The target is UPF0235 protein D3876_05200 from Sphingomonas.

Target sequence: MAVWRADAKGITVSVRVTPRASRDAVLEPKGGWLPVRLRAPPVEGAANGALVRFLASALDLPRRDVMIRSGEAARLKHVRLEGDPERLAEALERLYRASP

Starting nanobody, numbered sequentially along its chain: QVQLQESGGGSVQPGGSLTLSCAASGYTSSIVANGWFRQAPGKENEGVAAILVKDGFTTYADSVKGRFTISRDNAKDTVYLRMNSLKPEDTAIYYCASEIDTDNLDSDWDYWGQGTQVTVSS

Predicted structure:
């Protein structure tokens, strides 16, 4: 529960995005945020779009259920995920445990 | 370019309080986020707290949640870390960092202060 907060309708997670990576990945939490690497170019709109697509696909959510609540112009972002909070938390944990 | 200078570090007994400050100068209008980090002897650098400049959204490491508060005075371009209920485990060099609005993104924060020591011992 280090970097996300759950409620009845989903979770909110702090992520820090690094574009121009060799692959899309979620890394182990670094204190207050979840590092996320994206292949997208380092252009604000492309990175935000890539983040939404990556998380939606990786967490089996419709894109409309993945929203950047704040930090559109920053690498650090406050993201809302709508869905079953226990499933989402477990899925996020599997993603960063699978990353080297 | 941006320069960051921490202050407010020192020695305190367990249960005590300290407030760290990080004054930014230079091209400060470009700053979009600030963070505090710490490095204890023999440990990796870890994120403690971060704040988004535009809307004030904050996030905290679990180890400090409920005890530490990050805030920013936008008029002074100064970021604070108010530390309450300090424990010996909080002993570390504390660094402030900033992110700027730039299209040349890399994996690290853009600017760092030189650090201020916090020591919590009985």
């Amino acid at each position: 529960m280090a970097v996300w907060r759950a409620d009845a309708k989903g979770i909110t997670v702090s992520v820090r995005v690094t574009p121009r990576a060799s692959r899309d990945a979620v890394l182990e939490p670094k204190g207050g945020w979840l590092p996320v690497r994206l292949r997208a170019p380092p252009v604000e709109g492309a990175a935000n779009g890539a983040l939404v697509r990556f998380l939606a696909s990786a967490l089996d959510l419709p894109r409309r259920d993945v929203m950047i609540r704040s930090g559109e112009a920053a690498r650090l972002k406050h993201v809302r995920l709508e869905g079953d909070p226990e499933r989402l938390a477990e899925a996020l944990e599997r993603l960063y445990r699978a990353s080297p | 370019q941006v320069q960051l200078q921490e202050s407010g570090g020192g020695s305190v007994q367990p249960g005590g309080s300290l407030t760290l400050s990080c004054a930014a100068s230079g091209y400060t209008s470009s700053i979009v986020a600030n963070g505090w980090f710490r490095q204890a002897p023999g440990k990796e650098n870890e994120g403690v707290a971060a704040i988004l400049v535009k809307d004030g959204f904050t996030t905290y490491a679990d180890s400090v949640k409920g005890r530490f508060t990050i805030s920013r005075d936008n008029a002074k371009d100064t970021v604070y870390l108010r530390m309450n209920s300090l424990k010996p485990e909080d002993t570390a060099i504390y660094y402030c960092a900033s992110e700027i609005d730039t299209d040349n993104l890399d994996s690290d924060w853009d600017y760092w202060g030189q650090g201020t020591q916090v020591t919590v011992s009985s």

All structures and effects described here came from computational prediction, and none was confirmed by experiment.

The first mutant carried Ser107Asp in the binder's CDR3, where the serine lay against target Thr18 and made a backbone hydrogen bond to target Arg16. The change was predicted to be advantageous, and this mutant became the parent. Aspartate kept the backbone bond, hydrogen-bonded to Thr18 and formed a salt bridge with target Arg37. A negative charge probably suited this spot between basic residues on the target's strands.

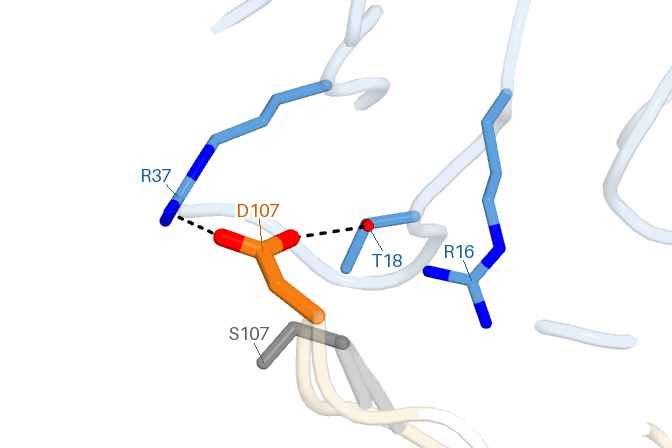
Ser107Asp beside target Arg16, Thr18 and Arg37, with the old side chain gray, the new one orange and the target's residues blue. Dashes in these pictures mark polar contacts in a single prediction; the text counts only contacts that most of the models share.

Leu52Ser changed a CDR2 leucine that rested on target Ser70, Gly71 and Leu76. It was computed to be strongly unfavorable. No reliable binding arrangement emerged, perhaps because serine was too small and polar to cover the patch that leucine had filled.

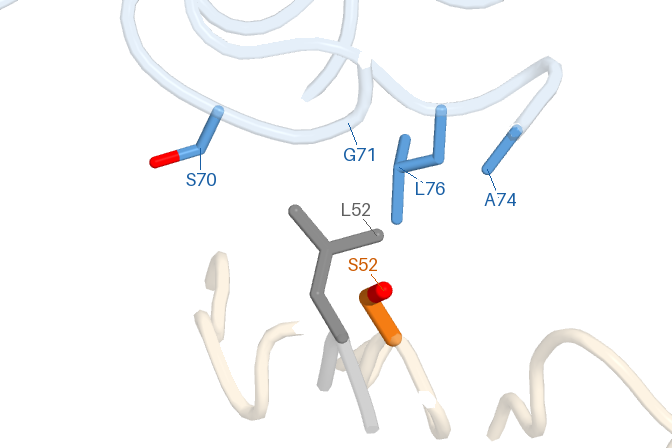
Leu52Ser with target Ser70, Gly71, Ala74 and Leu76.

Nearby in CDR2, Phe57Arg replaced a ring that sat against target His78. This was predicted to be severely damaging, and the complex could not be modelled with confidence. A long, positively charged side chain may have been a poor substitute for nonpolar contact on a target already rich in arginine.

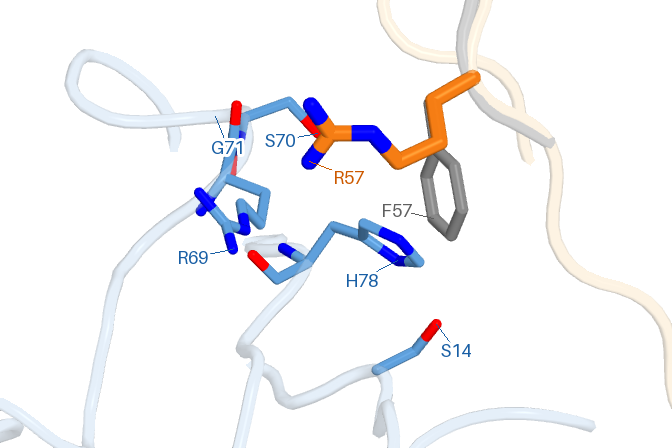
Phe57Arg laid onto the parent's pose, with target Ser14, Arg69, Ser70, Gly71 and His78.

Asp107Lys reversed the charge of the CDR3 residue that bonded to target Arg16, Thr18 and Arg37. The mutant was computed to be unfavorable. Lysine lost those interactions and made a backbone hydrogen bond to target Arg75 instead. Repulsion from the arginines probably displaced the loop, and gains elsewhere, including a salt bridge from binder Asp106 to target Arg20, did not compensate.

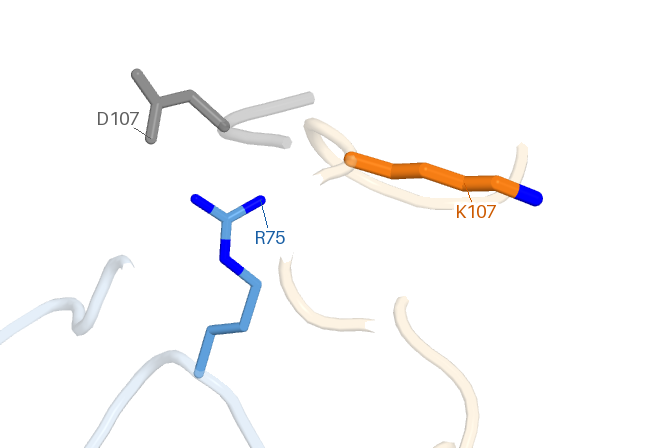
Asp107Lys with target Arg75, the parent laid onto the mutant's pose.

Lys54Tyr altered a CDR2 residue with no consistent contact to the target. The change was predicted to be highly damaging and left the binder's placement uncertain. No lost contact explained this, although a rigid ring might have been hard to accommodate near the target's Gly71 to Ala74 loop.

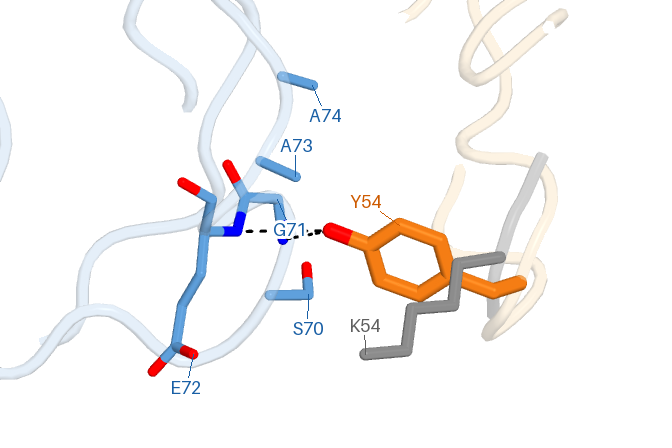
Lys54Tyr with the target segment from Ser70 to Ala74.

In CDR2, Thr59 touched target Ser14 and hydrogen-bonded to the backbone of target Gly32. Thr59Asn was computed to be very unfavorable, with no dependable model of the complex. Asparagine can also form hydrogen bonds, so the site probably depended on threonine's compact, branched shape and the exact position of its hydroxyl.

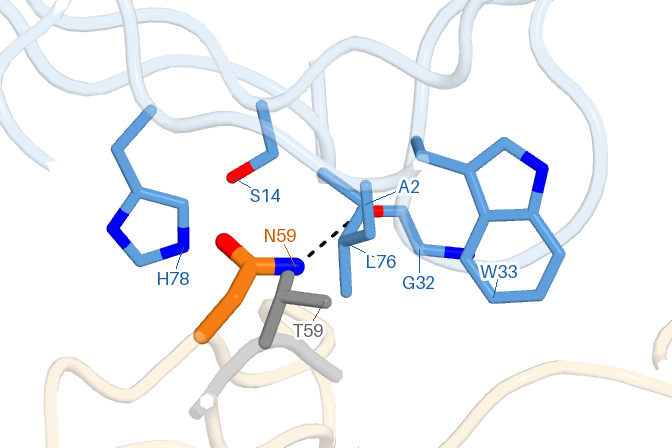
Thr59Asn with target Ala2, Ser14, Gly32, Trp33, Leu76 and His78.

Thr59Leu/Leu105Lys changed the same threonine together with a CDR3 leucine that lay on target Pro19 and Pro42. The pair was predicted to be severely damaging, and no credible pose was found. Leu59 had no hydroxyl to offer target Gly32, while Lys105 brought positive charge toward a basic region. Either could have been responsible, though the asparagine mutant had already shown position 59 to be sensitive.

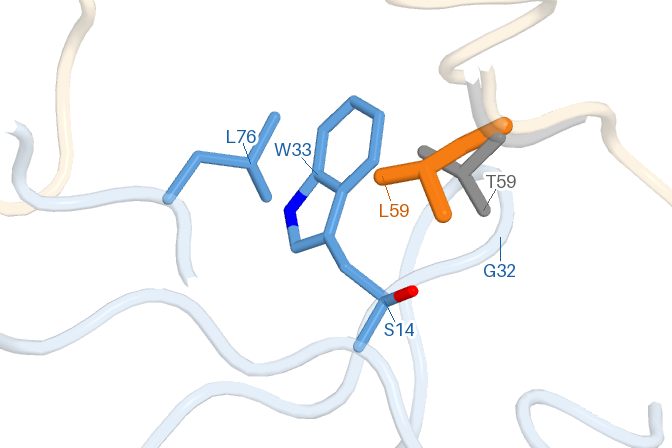
Thr59Leu with target Ser14, Gly32, Trp33 and Leu76.

Leu105Asn/Asp106Ser altered adjacent CDR3 residues, the leucine on the two target prolines and an aspartate that only grazed target Thr18 and Arg75. Together they were computed to be favorable, and both were carried forward. Asn105 lay against target Arg20, and Ser106 made a backbone hydrogen bond to Arg75. Binder Gly47 gained a backbone bond with target Lys30, and binder Thr59 met target Trp33. However, binder Leu52 lost contact with target Gly71, and binder Asp110 lost its salt bridge to Arg75. The loop may have settled into a better shape, but neither change could be credited alone.

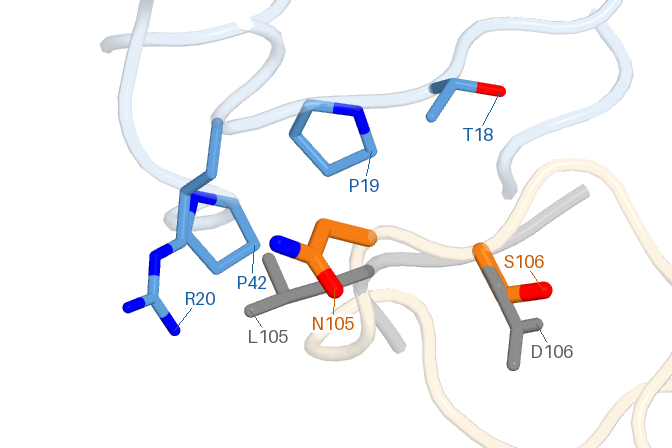
Leu105Asn/Asp106Ser with target Thr18, Pro19, Arg20 and Pro42.

Leu52Tyr enlarged the CDR2 residue that, in the new parent, rested on target Leu76. The effect was computed to be strongly unfavorable, and the model no longer placed the binder reliably. With serine also poor here, the site appeared to call for a medium-sized aliphatic side chain.

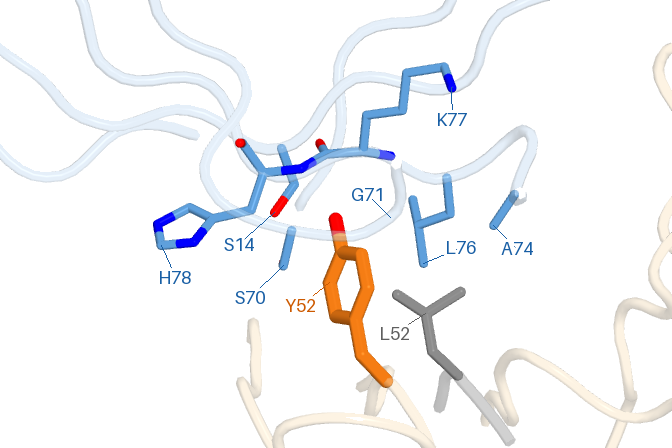
Leu52Tyr with target Ser14, Ser70, Gly71, Ala74, Leu76, Lys77 and His78.

Asp55Tyr replaced a CDR2 aspartate that hydrogen-bonded to target Ser70. It was predicted to be damaging. Tyrosine leaned on Ser70 without making that bond, which suggested that a short polar group served better than added surface. The contacts from binder Leu52 to target Gly71 and from binder Asp110 to target Arg75 returned but did not offset the loss.

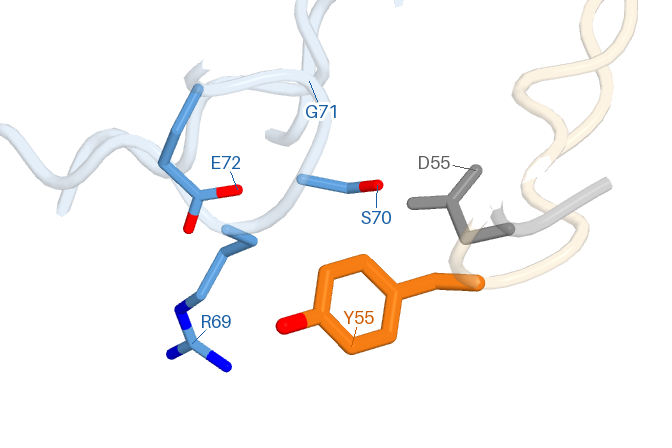
Asp55Tyr with target Arg69, Ser70, Gly71 and Glu72.

Thr102Met/Asp107Glu combined two CDR3 changes, one at a threonine with no lasting target contact and one at the aspartate bonded to target Arg16, Thr18 and Arg37. The pair was predicted to be tolerated, with no clear gain, so the parent was kept. Met102 spread over target Ala47, Ala73, Ala74, Arg75 and Lys77 and formed a backbone bond with Ala73. Glu107 retained the Arg16 bond and Arg37 salt bridge but touched Thr18 without hydrogen-bonding. Elsewhere some contacts appeared, while those from binder Gly47 to target Lys30 and from binder Thr59 to target Trp33 disappeared. Gains and losses may have cancelled.

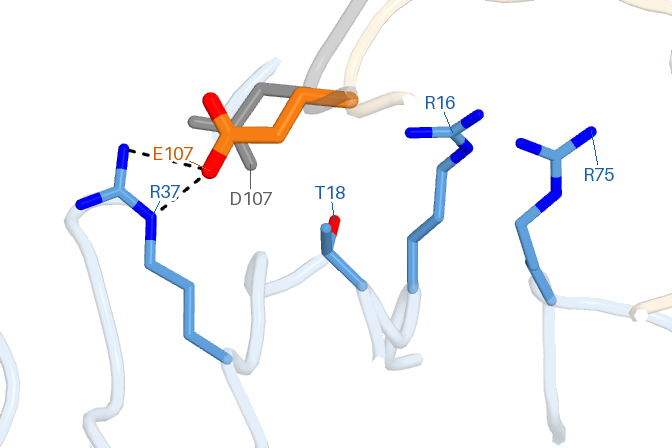
Asp107Glu with target Arg16, Thr18, Arg37 and Arg75.

Glu99 in CDR3 formed salt bridges with target Arg16 and Arg75 and also lay against the latter. Glu99Ile was computed to be highly unfavorable and yielded no trustworthy complex. Removing the carboxylate probably left the neighboring arginines without the partner that had balanced their charge.

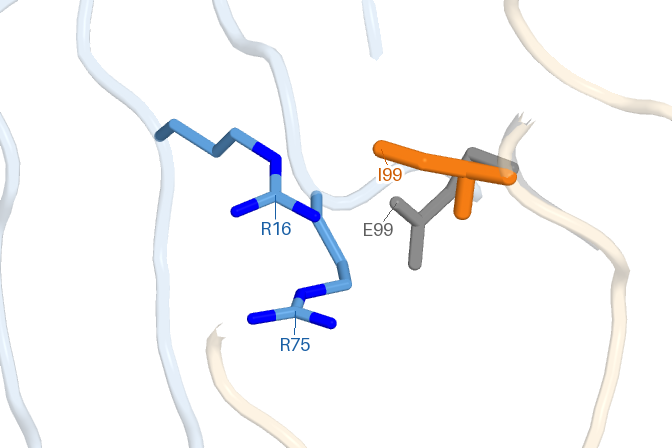
Glu99Ile laid onto the parent's pose, with target Arg16 and Arg75.

Glu99Gly/Ser106Tyr changed that bridging glutamate along with the CDR3 serine whose backbone bonded to target Arg75. This mutant was predicted to be severely damaging, and its pose was unresolved. Loss of the acid could have been enough, judging by the isoleucine mutant, so little could be concluded about tyrosine at 106.

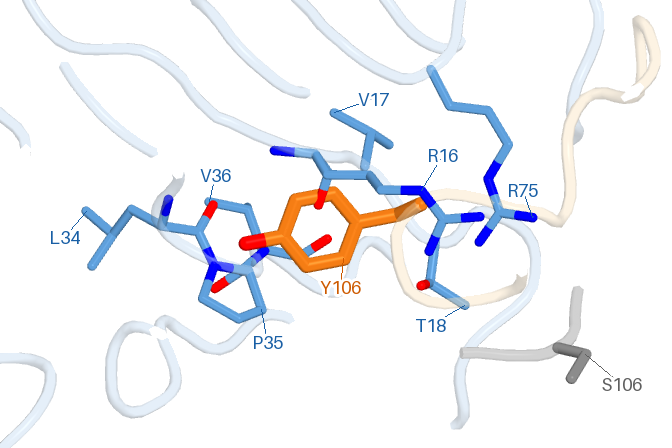
Ser106Tyr laid onto the parent's pose, with target Arg16, Val17, Thr18, Leu34, Pro35, Val36 and Arg75.

Glu99Asp shortened the side chain between target Arg16 and Arg75 by one methylene. The change was predicted to be advantageous and was adopted into the parent. Aspartate held both salt bridges while giving up the packing against Arg75. Binder Asp110 regained its bridge to Arg75, and binder Leu52 again reached target Gly71. Those contacts had also returned in mutants that brought no benefit, so the likelier explanation was a shorter, less flexible acid positioning the same charge better.

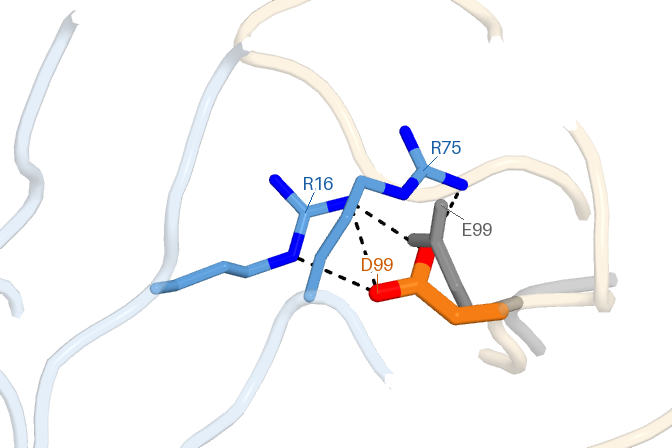
Glu99Asp with target Arg16 and Arg75.

Asp55Ser removed the charge from the CDR2 residue hydrogen-bonded to target Ser70. It was predicted to be tolerated, scarcely differing from the parent, and was not carried forward. Serine kept the bond. Taken with the tyrosine mutant, this suggested that a small hydrogen-bonding group mattered here more than negative charge.

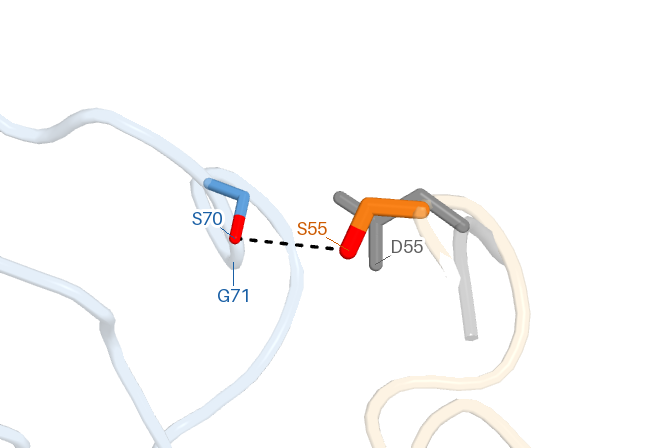
Asp55Ser with target Ser70 and Gly71.

In CDR1, Val32Thr exchanged a methyl for a hydroxyl on a residue touching target Ala74. The result was computed to be favorable, making this mutant the parent. Threonine kept the Ala74 contact, binder Ala33 came to rest on target Leu76, and binder framework residue Glu44 formed a salt bridge with target Lys30. The new hydroxyl showed no bond to the target, so the benefit may have come indirectly from a small shift in how the binder sat.

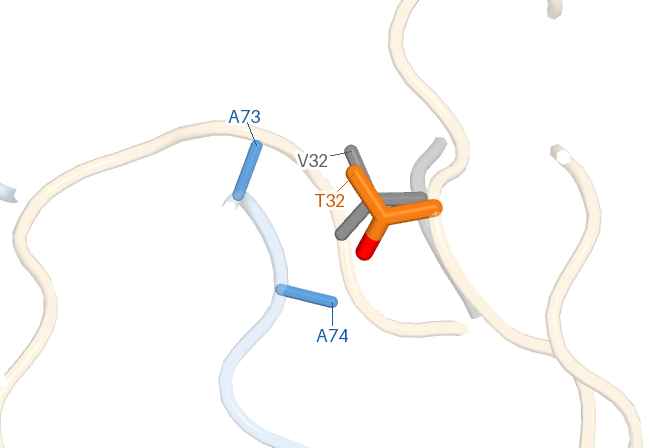
Val32Thr with target Ala73 and Ala74.

Asp110Tyr replaced the CDR3 aspartate that was salt-bridged to target Arg75. This was computed to be unfavorable. Tyrosine found no stable contact, binder Asp99 also lost its bridge to Arg75, and the recently gained contacts of binder Ala33 and Glu44 vanished. Binder Asn104 and the Ser106 backbone hydrogen-bonded to Arg75 instead, but these neutral partners apparently served it less well than the acids.

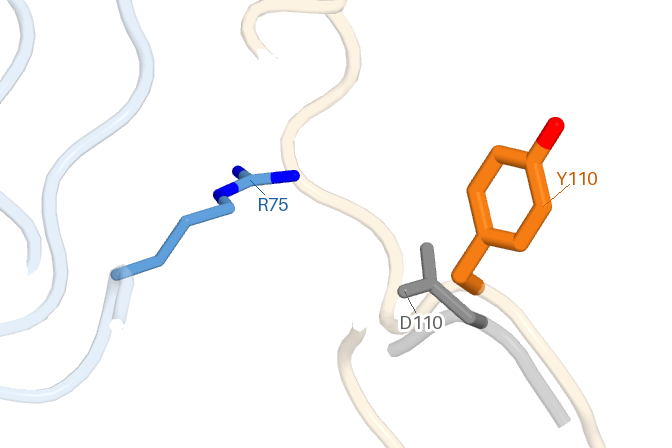
Asp110Tyr with target Arg75.

Ala33Phe put a large ring in place of the CDR1 alanine that touched target Leu76. The change was predicted to be very damaging, and no convincing complex was obtained. The alanine probably already filled the available space, leaving phenylalanine to crowd the target's surface.

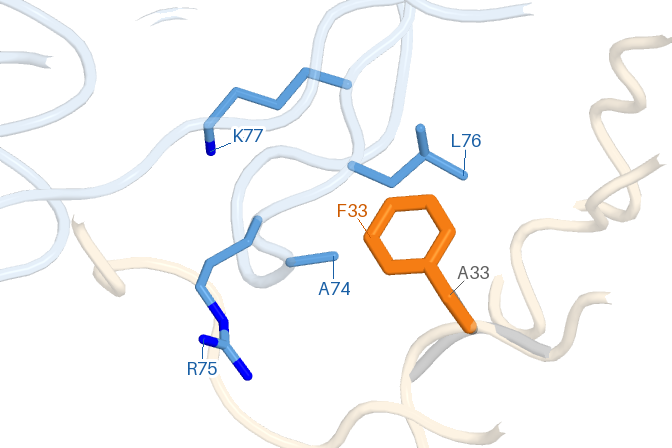
Ala33Phe laid onto the parent's pose, with target Ala74, Arg75, Leu76 and Lys77.

Phe57Val reduced the CDR2 side chain lying on target His78. It was predicted to be tolerated, with essentially no net effect, and the parent was retained. Valine still contacted His78, and binder Thr59 gained a hydrogen bond to target Ser14. Set beside the arginine mutant, this implied that the position needed nonpolar contact but not necessarily an aromatic ring.

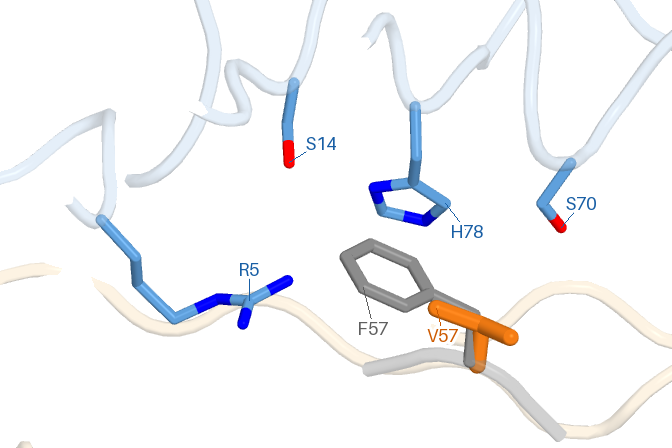
Phe57Val with target Arg5, Ser14, Ser70 and His78.

The best design overall was Val32Thr/Glu99Asp/Leu105Asn/Asp106Ser/Ser107Asp, which was predicted to be far better than the starting nanobody and had a confidently modelled interface.

Final sequence: QVQLQESGGGSVQPGGSLTLSCAASGYTSSITANGWFRQAPGKENEGVAAILVKDGFTTYADSVKGRFTISRDNAKDTVYLRMNSLKPEDTAIYYCASDIDTDNNSDDWDYWGQGTQVTVSS

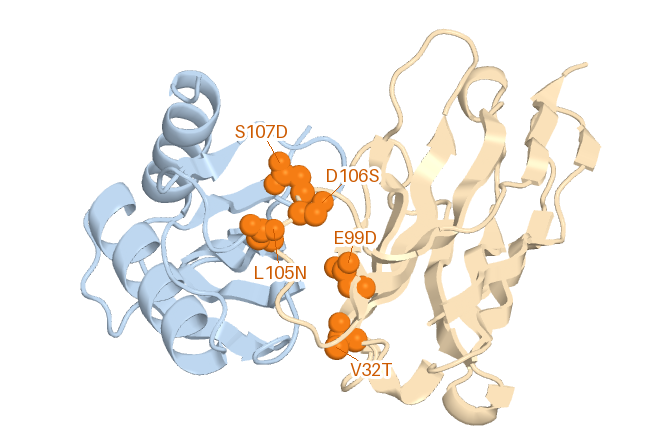
The whole final complex, with the target pale blue, the binder pale orange and the side chains that differ from the start as orange spheres.

Above all, the predictions favored acidic CDR3 residues facing the target's arginines. Binder position 99 needed an acid between target Arg16 and Arg75, with aspartate preferred to glutamate. Binder Asp107 paired with target Arg37 and Thr18, and binder Asp110 supported Arg75. Charge had to be well placed, since the acids at binder positions 55 and 106 proved dispensable. Asn105 and Ser106 were favored as a pair, although neither kept a steady contact in the final model, where binder Asp103 met target Arg20 and Pro42.

Across the rest of the interface, the predictions favored a close fit from modestly sized side chains. On the binder, these were leucine at 52 and alanine at 33 against target Leu76, threonine at 32 against target Ala74, and threonine at 59 by target Ser14 and Gly32. Position 55 accepted aspartate or serine as a partner for target Ser70, and position 57 accepted phenylalanine or valine against target His78. Binder Phe37, Ala50 and Trp109 gathered around target Trp33 but were never varied, so their importance remained untested.

The changes to avoid, according to these predictions, were positive charge at binder positions 57 and 107, loss of the acid at 99 or 110, shrinking Leu52 to serine, and replacing Thr59. Aromatic rings introduced at 33, 52, 54 and 55 were also disfavored, even where the original residue had made no steady contact with the target.